Reading side-chain substitutions in a minibinder for a filamentous hemagglutinin domain protein

The target is a filamentous hemagglutinin N-terminal domain-containing protein from Enterobacterales, represented by this sequence: MGPTVVYINKPSQARVSHNTYSQFDVDQKGVILNNSAKNSNTTIGGKIGGNTNVAGGRAKVILNEINSNSATTLNGMIEVAGGEAQVIVANASGITCNNCGFINTNRTTLTTGKVELANDGSIANYNVQQGKIAINGRLDTNSPTDLIARSVAINGI

The starting design is an 84-residue minibinder: MKKIEKYNKKTGKNTVYIFNKKDAKEILKDLKELKKKSKFQAYEIFKENGYRIIIIRFFDKNLKELDRVTLIMPLDEPIPPDEL

The site consists mainly of target β-strands and neighbouring loops. The binder's third strand, Lys39 to Phe46, pairs with the target through backbone hydrogen bonds to Thr145, Leu147 and Ala149. Beyond that strand, binder Arg57 hydrogen-bonds to the backbone of target Val152, binder Phe59 and Leu63 rest against target Ile154, and a loop near the binder's C-terminus reaches the area around target Ala124.

All structures and binding effects here are computational estimates, and only experiments could confirm them. Each mutant is one substitution in the baseline, meaning the best binder design so far.

1. What does Phe40Trp, a larger aromatic on the binder's third strand, do? Prediction: the mutant underperforms the baseline in silico. Tryptophan lies against target Leu139, Thr141 and Thr145, just as phenylalanine does, but neighbouring binder Lys39 loses its backbone hydrogen bond with target Thr145. A close approach of like charges, binder Lys35 and target Arg107, also disappears. The bigger ring may disturb the strand pairing enough to outweigh that relief.

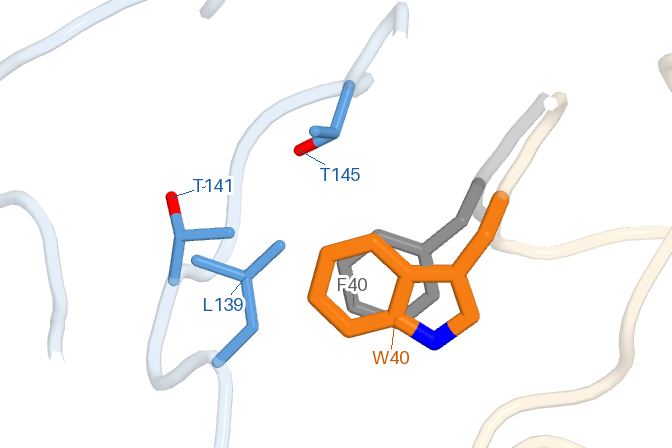
Phe40Trp is shown with the old side chain in gray, the new one in orange, and target Leu139, Thr141 and Thr145 in blue. Here and below, any dashes link polar atoms that lie close in one sampled model; the text follows the consensus of the predictions, so the two can differ.

2. How does Glu44His, further along the same strand, compare? Prediction: it underperforms. Glutamate sits against target Ser151 and Val152 and hydrogen-bonds to the Val152 backbone, whereas histidine keeps only the packing with Val152. A carboxylate is a good acceptor for a backbone NH, and the ring probably cannot reproduce its geometry.

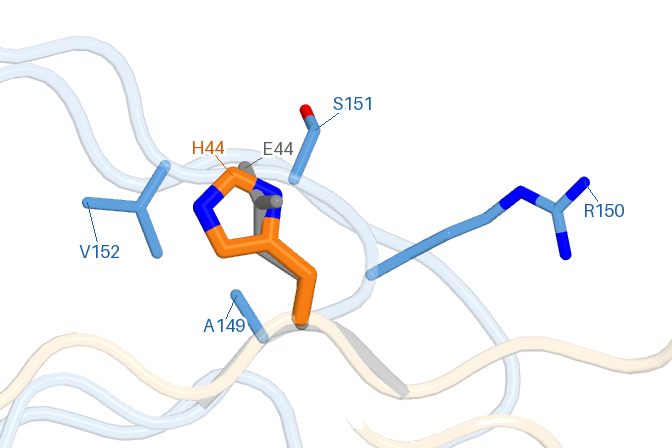
Glu44His is shown beside target Ala149, Arg150, Ser151 and Val152.

3. What if Phe40Ser replaces the aromatic ring with a small polar group? Prediction: this mutant underperforms in silico. The binder adopts a different pose, in which Ser40 touches target Val128 instead of Leu139, Thr141 and Thr145. This suggests that the ring's broad nonpolar surface helps locate the strand on the target.

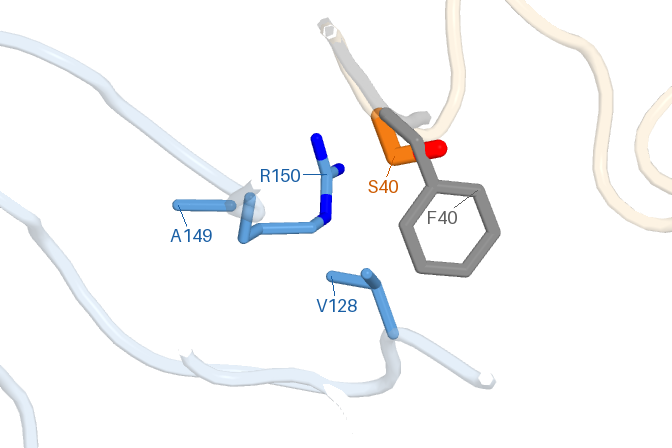
Phe40Ser is shown near target Val128, Ala149 and Arg150, with the old binder overlaid on the new pose.

4. How does the middle of the pairing strand respond to Ala42Glu? Prediction: the mutant underperforms by a wide margin. Alanine's methyl group rests on target Val152, but with glutamate the binder has no reliable placement. Either added size or a charge beside a nonpolar residue could be responsible, and this substitution cannot separate the two.

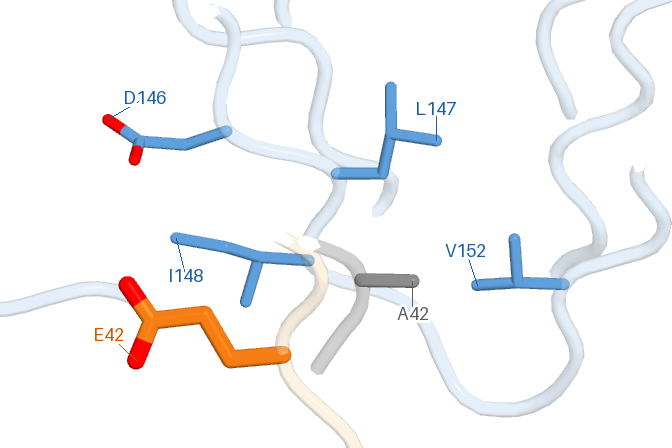
Ala42Glu is shown with target Asp146, Leu147, Ile148 and Val152.

5. What follows from Tyr43Gly, at the next strand position? Prediction: it greatly underperforms the baseline. Tyrosine leans on target Ile148 while its backbone pairs with target Leu147 and Ala149. With glycine the pose changes, and of these contacts only the Leu147 bond remains. Glycine offers no side chain and is a poor strand former, which may be why even backbone bonding suffers.

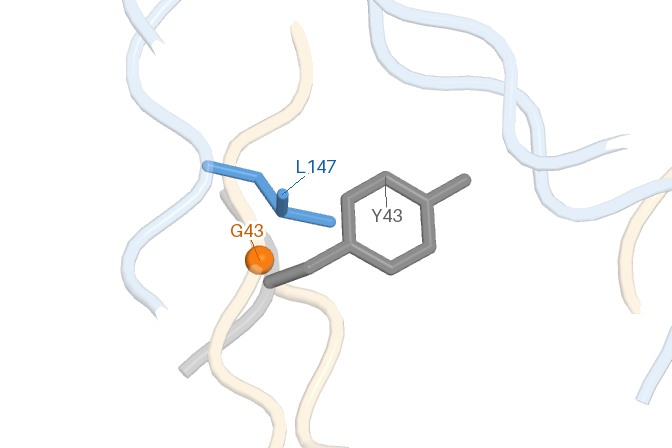
Tyr43Gly is shown beside target Leu147, with the old binder overlaid on the new pose.

6. Does Ala42Leu, which adds nonpolar bulk, suit the surface at target Val152? Prediction: the mutant strongly underperforms in silico. Alanine's modest contact with Val152 gives way to a complex with no dependable arrangement. Since leucine is uncharged, limited room becomes the likelier explanation at this position.

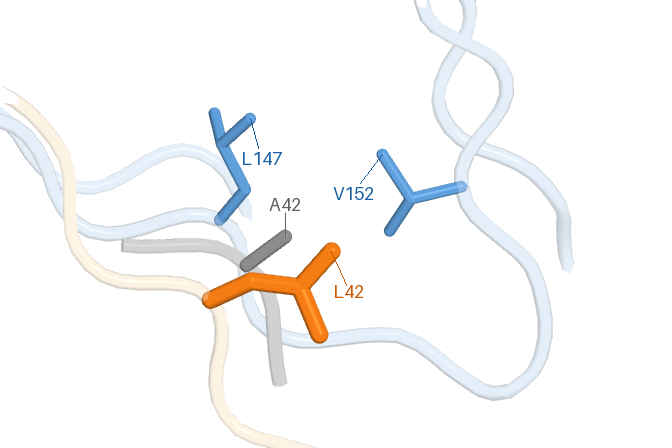
Ala42Leu is shown with target Leu147 and Val152.

7. What happens when Glu44Lys reverses a charge on the strand? Prediction: the baseline far outperforms this mutant, whose position on the target is uncertain. Lysine's ammonium group cannot accept a hydrogen bond from the target Val152 backbone as glutamate can. Repulsion from nearby target Arg150 might contribute, though that is only an inference.

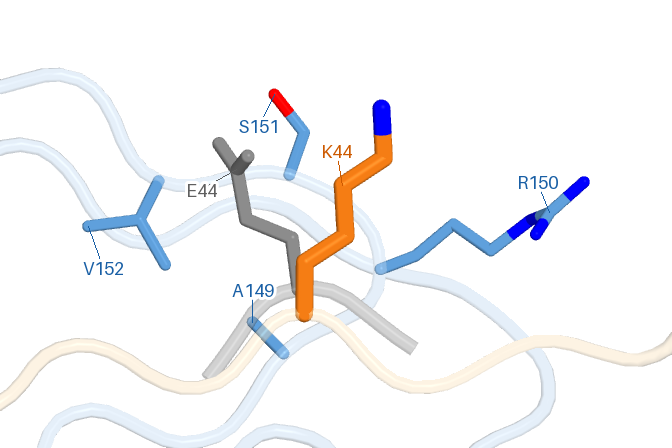
Glu44Lys is shown near target Ala149, Arg150, Ser151 and Val152.

8. How does Phe40Lys, with its long, flexible side chain, fare? Prediction: it underperforms severely. Phenylalanine covers target Leu139, Thr141 and Thr145, while the lysine mutant cannot be placed with confidence. Its methylene groups are probably a poor substitute for a ring, and its charged tip would be costly to shield from water.

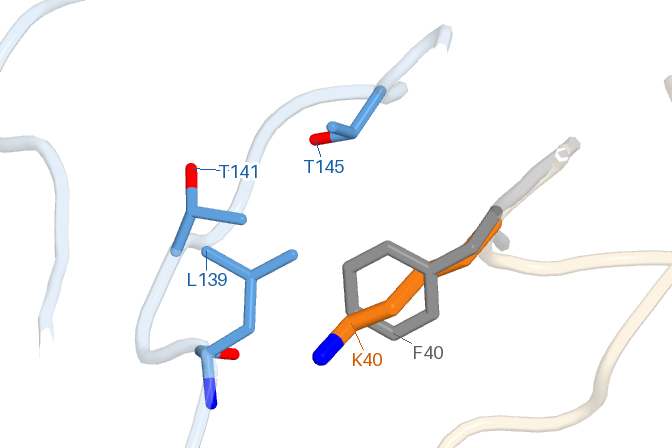
Phe40Lys is overlaid on the earlier design's pose, beside target Leu139, Thr141 and Thr145.

9. What about Ala42Met, which introduces an unbranched nonpolar side chain? Prediction: it underperforms by a large margin in silico. No trustworthy complex emerges to replace the one in which alanine meets target Val152. Methionine adapts to a cavity more readily than leucine, so flexibility apparently does not make up for extra volume here.

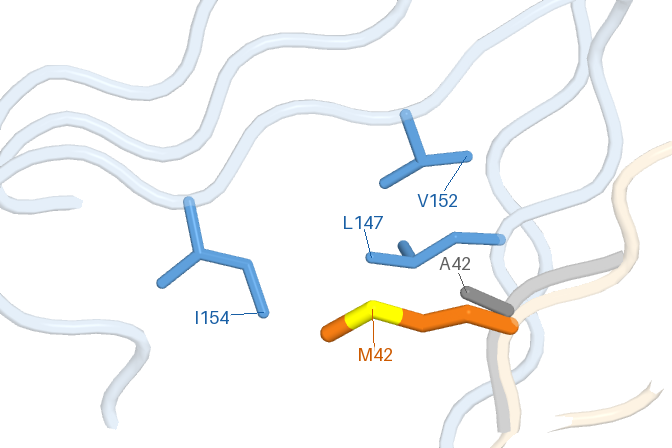
Ala42Met is shown with target Leu147, Val152 and Ile154.

10. What is the effect of Lys64Ile in a binder loop? Prediction: the mutant performs about level with the baseline. Neither side chain makes lasting contact with the target, which fits the neutral result. Elsewhere, binder Lys39 loses its hydrogen bond to the backbone of target Thr141, with no evident overall cost. The baseline keeps Lys64.

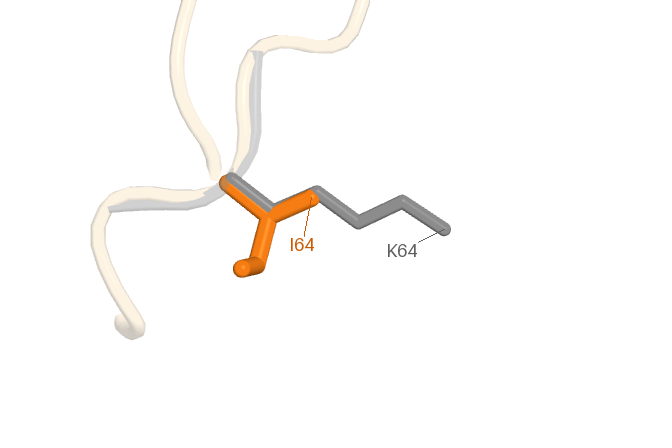
Lys64Ile is shown with no target residue close enough to be drawn.

11. How does an aromatic ring serve on the strand in Glu44Phe? Prediction: the mutant underperforms heavily. Glutamate's contacts with target Ser151 and Val152 give way to an ill-defined complex. Phenylalanine has no polar group to offer the Val152 backbone. Together with histidine and lysine, it points to that hydrogen bond as the likely value of Glu44.

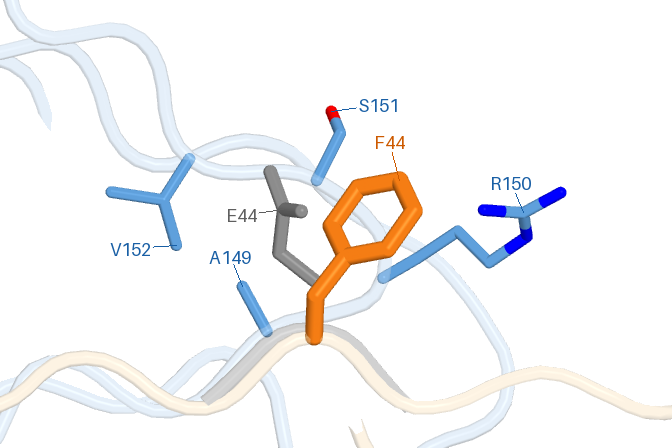
Glu44Phe is overlaid on the earlier design's pose, near target Ala149, Arg150, Ser151 and Val152.

12. What does the same ring do in Ala42Phe? Prediction: in silico, the baseline outperforms it by far. Where alanine fits against target Val152, phenylalanine leaves the binder without a convincing pose. Paired strands must stay close, and a rigid ring in a tight space would plausibly push them apart.

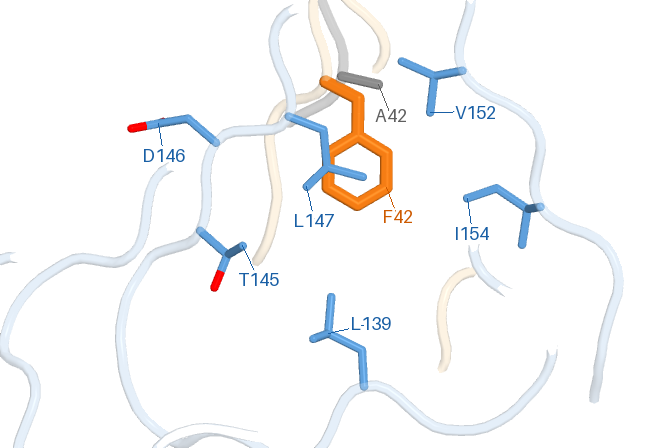
Ala42Phe is shown among target Leu139, Thr145, Asp146, Leu147, Val152 and Ile154.

13. Does adding a hydroxyl through Phe46Tyr matter at the end of the pairing segment? Prediction: mutant and baseline perform about equally. Both rings lie against target Arg150, and the hydroxyl makes no new contact. The aromatic face, a common partner for arginine, seems to do the work in both. Phe46 stays.

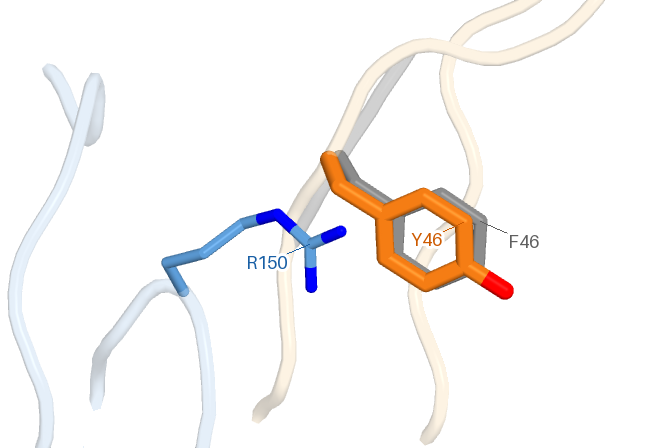
Phe46Tyr is shown beside target Arg150.

14. What comes of Gln41Glu, which changes charge on the strand while preserving shape? Prediction: it underperforms in silico. The backbone bonds to target Thr145 and Leu147 persist, but the new carboxylate sits close to negatively charged target Asp146, making repulsion the likely cause. Elsewhere, binder Pro81 loses contact with target Tyr126, and binder Lys35 is no longer close to target Arg107.

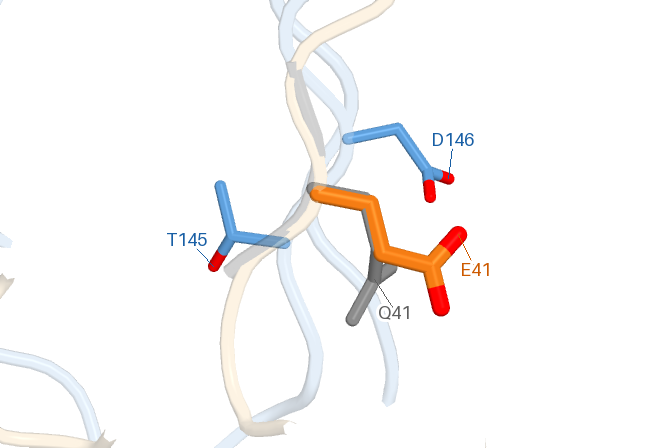
Gln41Glu is shown with target Thr145 and Asp146.

15. How does Ala42Thr, a modest step up in size, compare? Prediction: the mutant underperforms markedly, by a wide margin. Threonine generally favors strands, yet the alanine contact with target Val152 is replaced by no credible pose at all. Charged, nonpolar, aromatic and polar replacements all fare badly here, and their shared feature, being larger than alanine, is the probable reason.

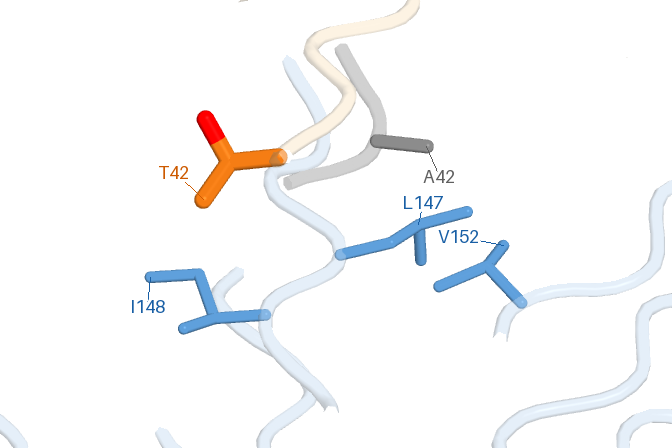
Ala42Thr is shown with target Leu147, Ile148 and Val152.

16. What does Pro81Lys do in the loop near the binder's C-terminus? Prediction: it roughly matches the baseline. Proline touches target Ile123, Ala124 and Tyr126, whereas lysine reaches only Ala124. Meanwhile, binder Ala42 gains contact with target Leu147. The changes may offset each other, or the proline contacts may matter little. The substitution is not kept.

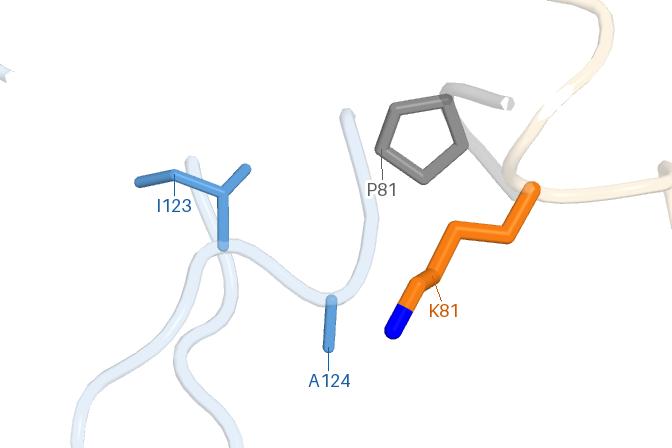
Pro81Lys is shown near target Ile123 and Ala124, with the old binder overlaid on the new pose.

17. What does Asp82Ser do in the same loop? Prediction: the mutant outperforms the baseline in silico. Aspartate has no persistent partner on the target, but serine hydrogen-bonds to the backbone of target Ala124 and settles against target Tyr126. Binder Tyr43 also gains contact with target Asp146. A small, neutral hydroxyl is probably easier to tuck against this surface than a strongly hydrated carboxylate. This mutant becomes the baseline.

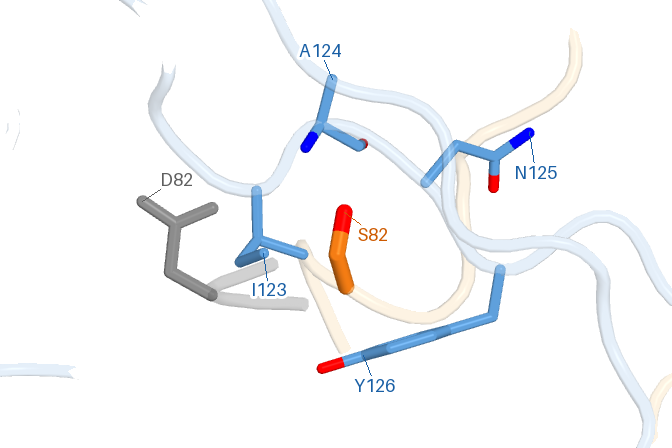
Asp82Ser is shown with target Ile123, Ala124, Asn125 and Tyr126, with the old binder overlaid on the new pose.

18. With Ser82 in place, how does Gln41Arg on the pairing strand fare? Prediction: it outperforms the new baseline. Arginine preserves the backbone bonds to target Thr145 and Leu147 and adds a salt bridge with target Asp146. Since glutamate at this position has the opposite outcome, charge complementarity is the likely explanation. The substitution is carried forward.

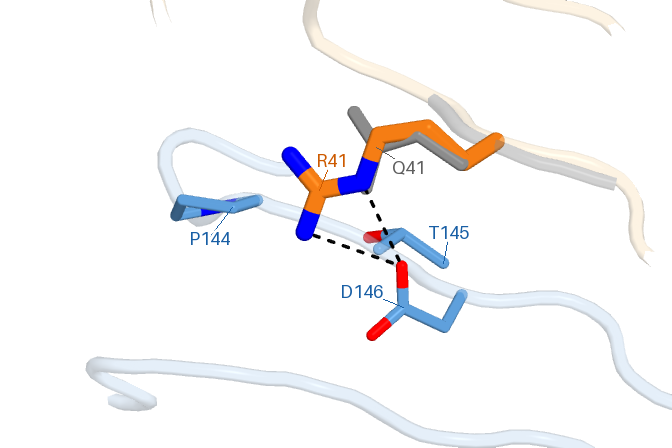
Gln41Arg is shown beside target Pro144, Thr145 and Asp146.

The best design overall is Gln41Arg/Asp82Ser, which far outperforms the starting design in silico and has a confidently predicted interface. Its sequence is: MKKIEKYNKKTGKNTVYIFNKKDAKEILKDLKELKKKSKFRAYEIFKENGYRIIIIRFFDKNLKELDRVTLIMPLDEPIPPSEL

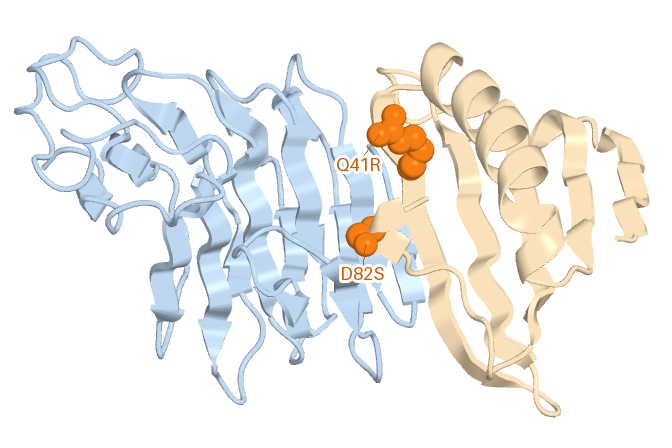
The whole final complex is shown with the target in pale blue, the binder in pale orange, and the Gln41Arg/Asp82Ser side chains as orange spheres.

The predictions favor a binder whose strand pairs, backbone to backbone, with target Thr145, Leu147 and Ala149, and whose side chains each match the adjacent surface. Binder position 40 does best with phenylalanine against target Leu139, Thr141 and Thr145. Position 41 favors positively charged arginine opposite target Asp146, and position 42 favors little alanine against target Val152. Tyrosine at 43 covers target Ile148, glutamate at 44 engages the target Val152 backbone, and either phenylalanine or tyrosine serves at 46 beside target Arg150.

Away from the strand, the predictions favor small, neutral serine at binder position 82, next to target Ala124 and Tyr126, while positions 64 and 81 tolerate the substitutions tried. Binder Lys39, Ile45, Arg57, Phe59, Leu63 and Pro80 also touch the target, but their preferences are untested. The choices to avoid, as computed, are anything larger than alanine at 42, glycine at 43, a negative charge at 41, tryptophan, serine or lysine at 40, and replacements at 44 that give up glutamate's hydrogen bond to the target backbone.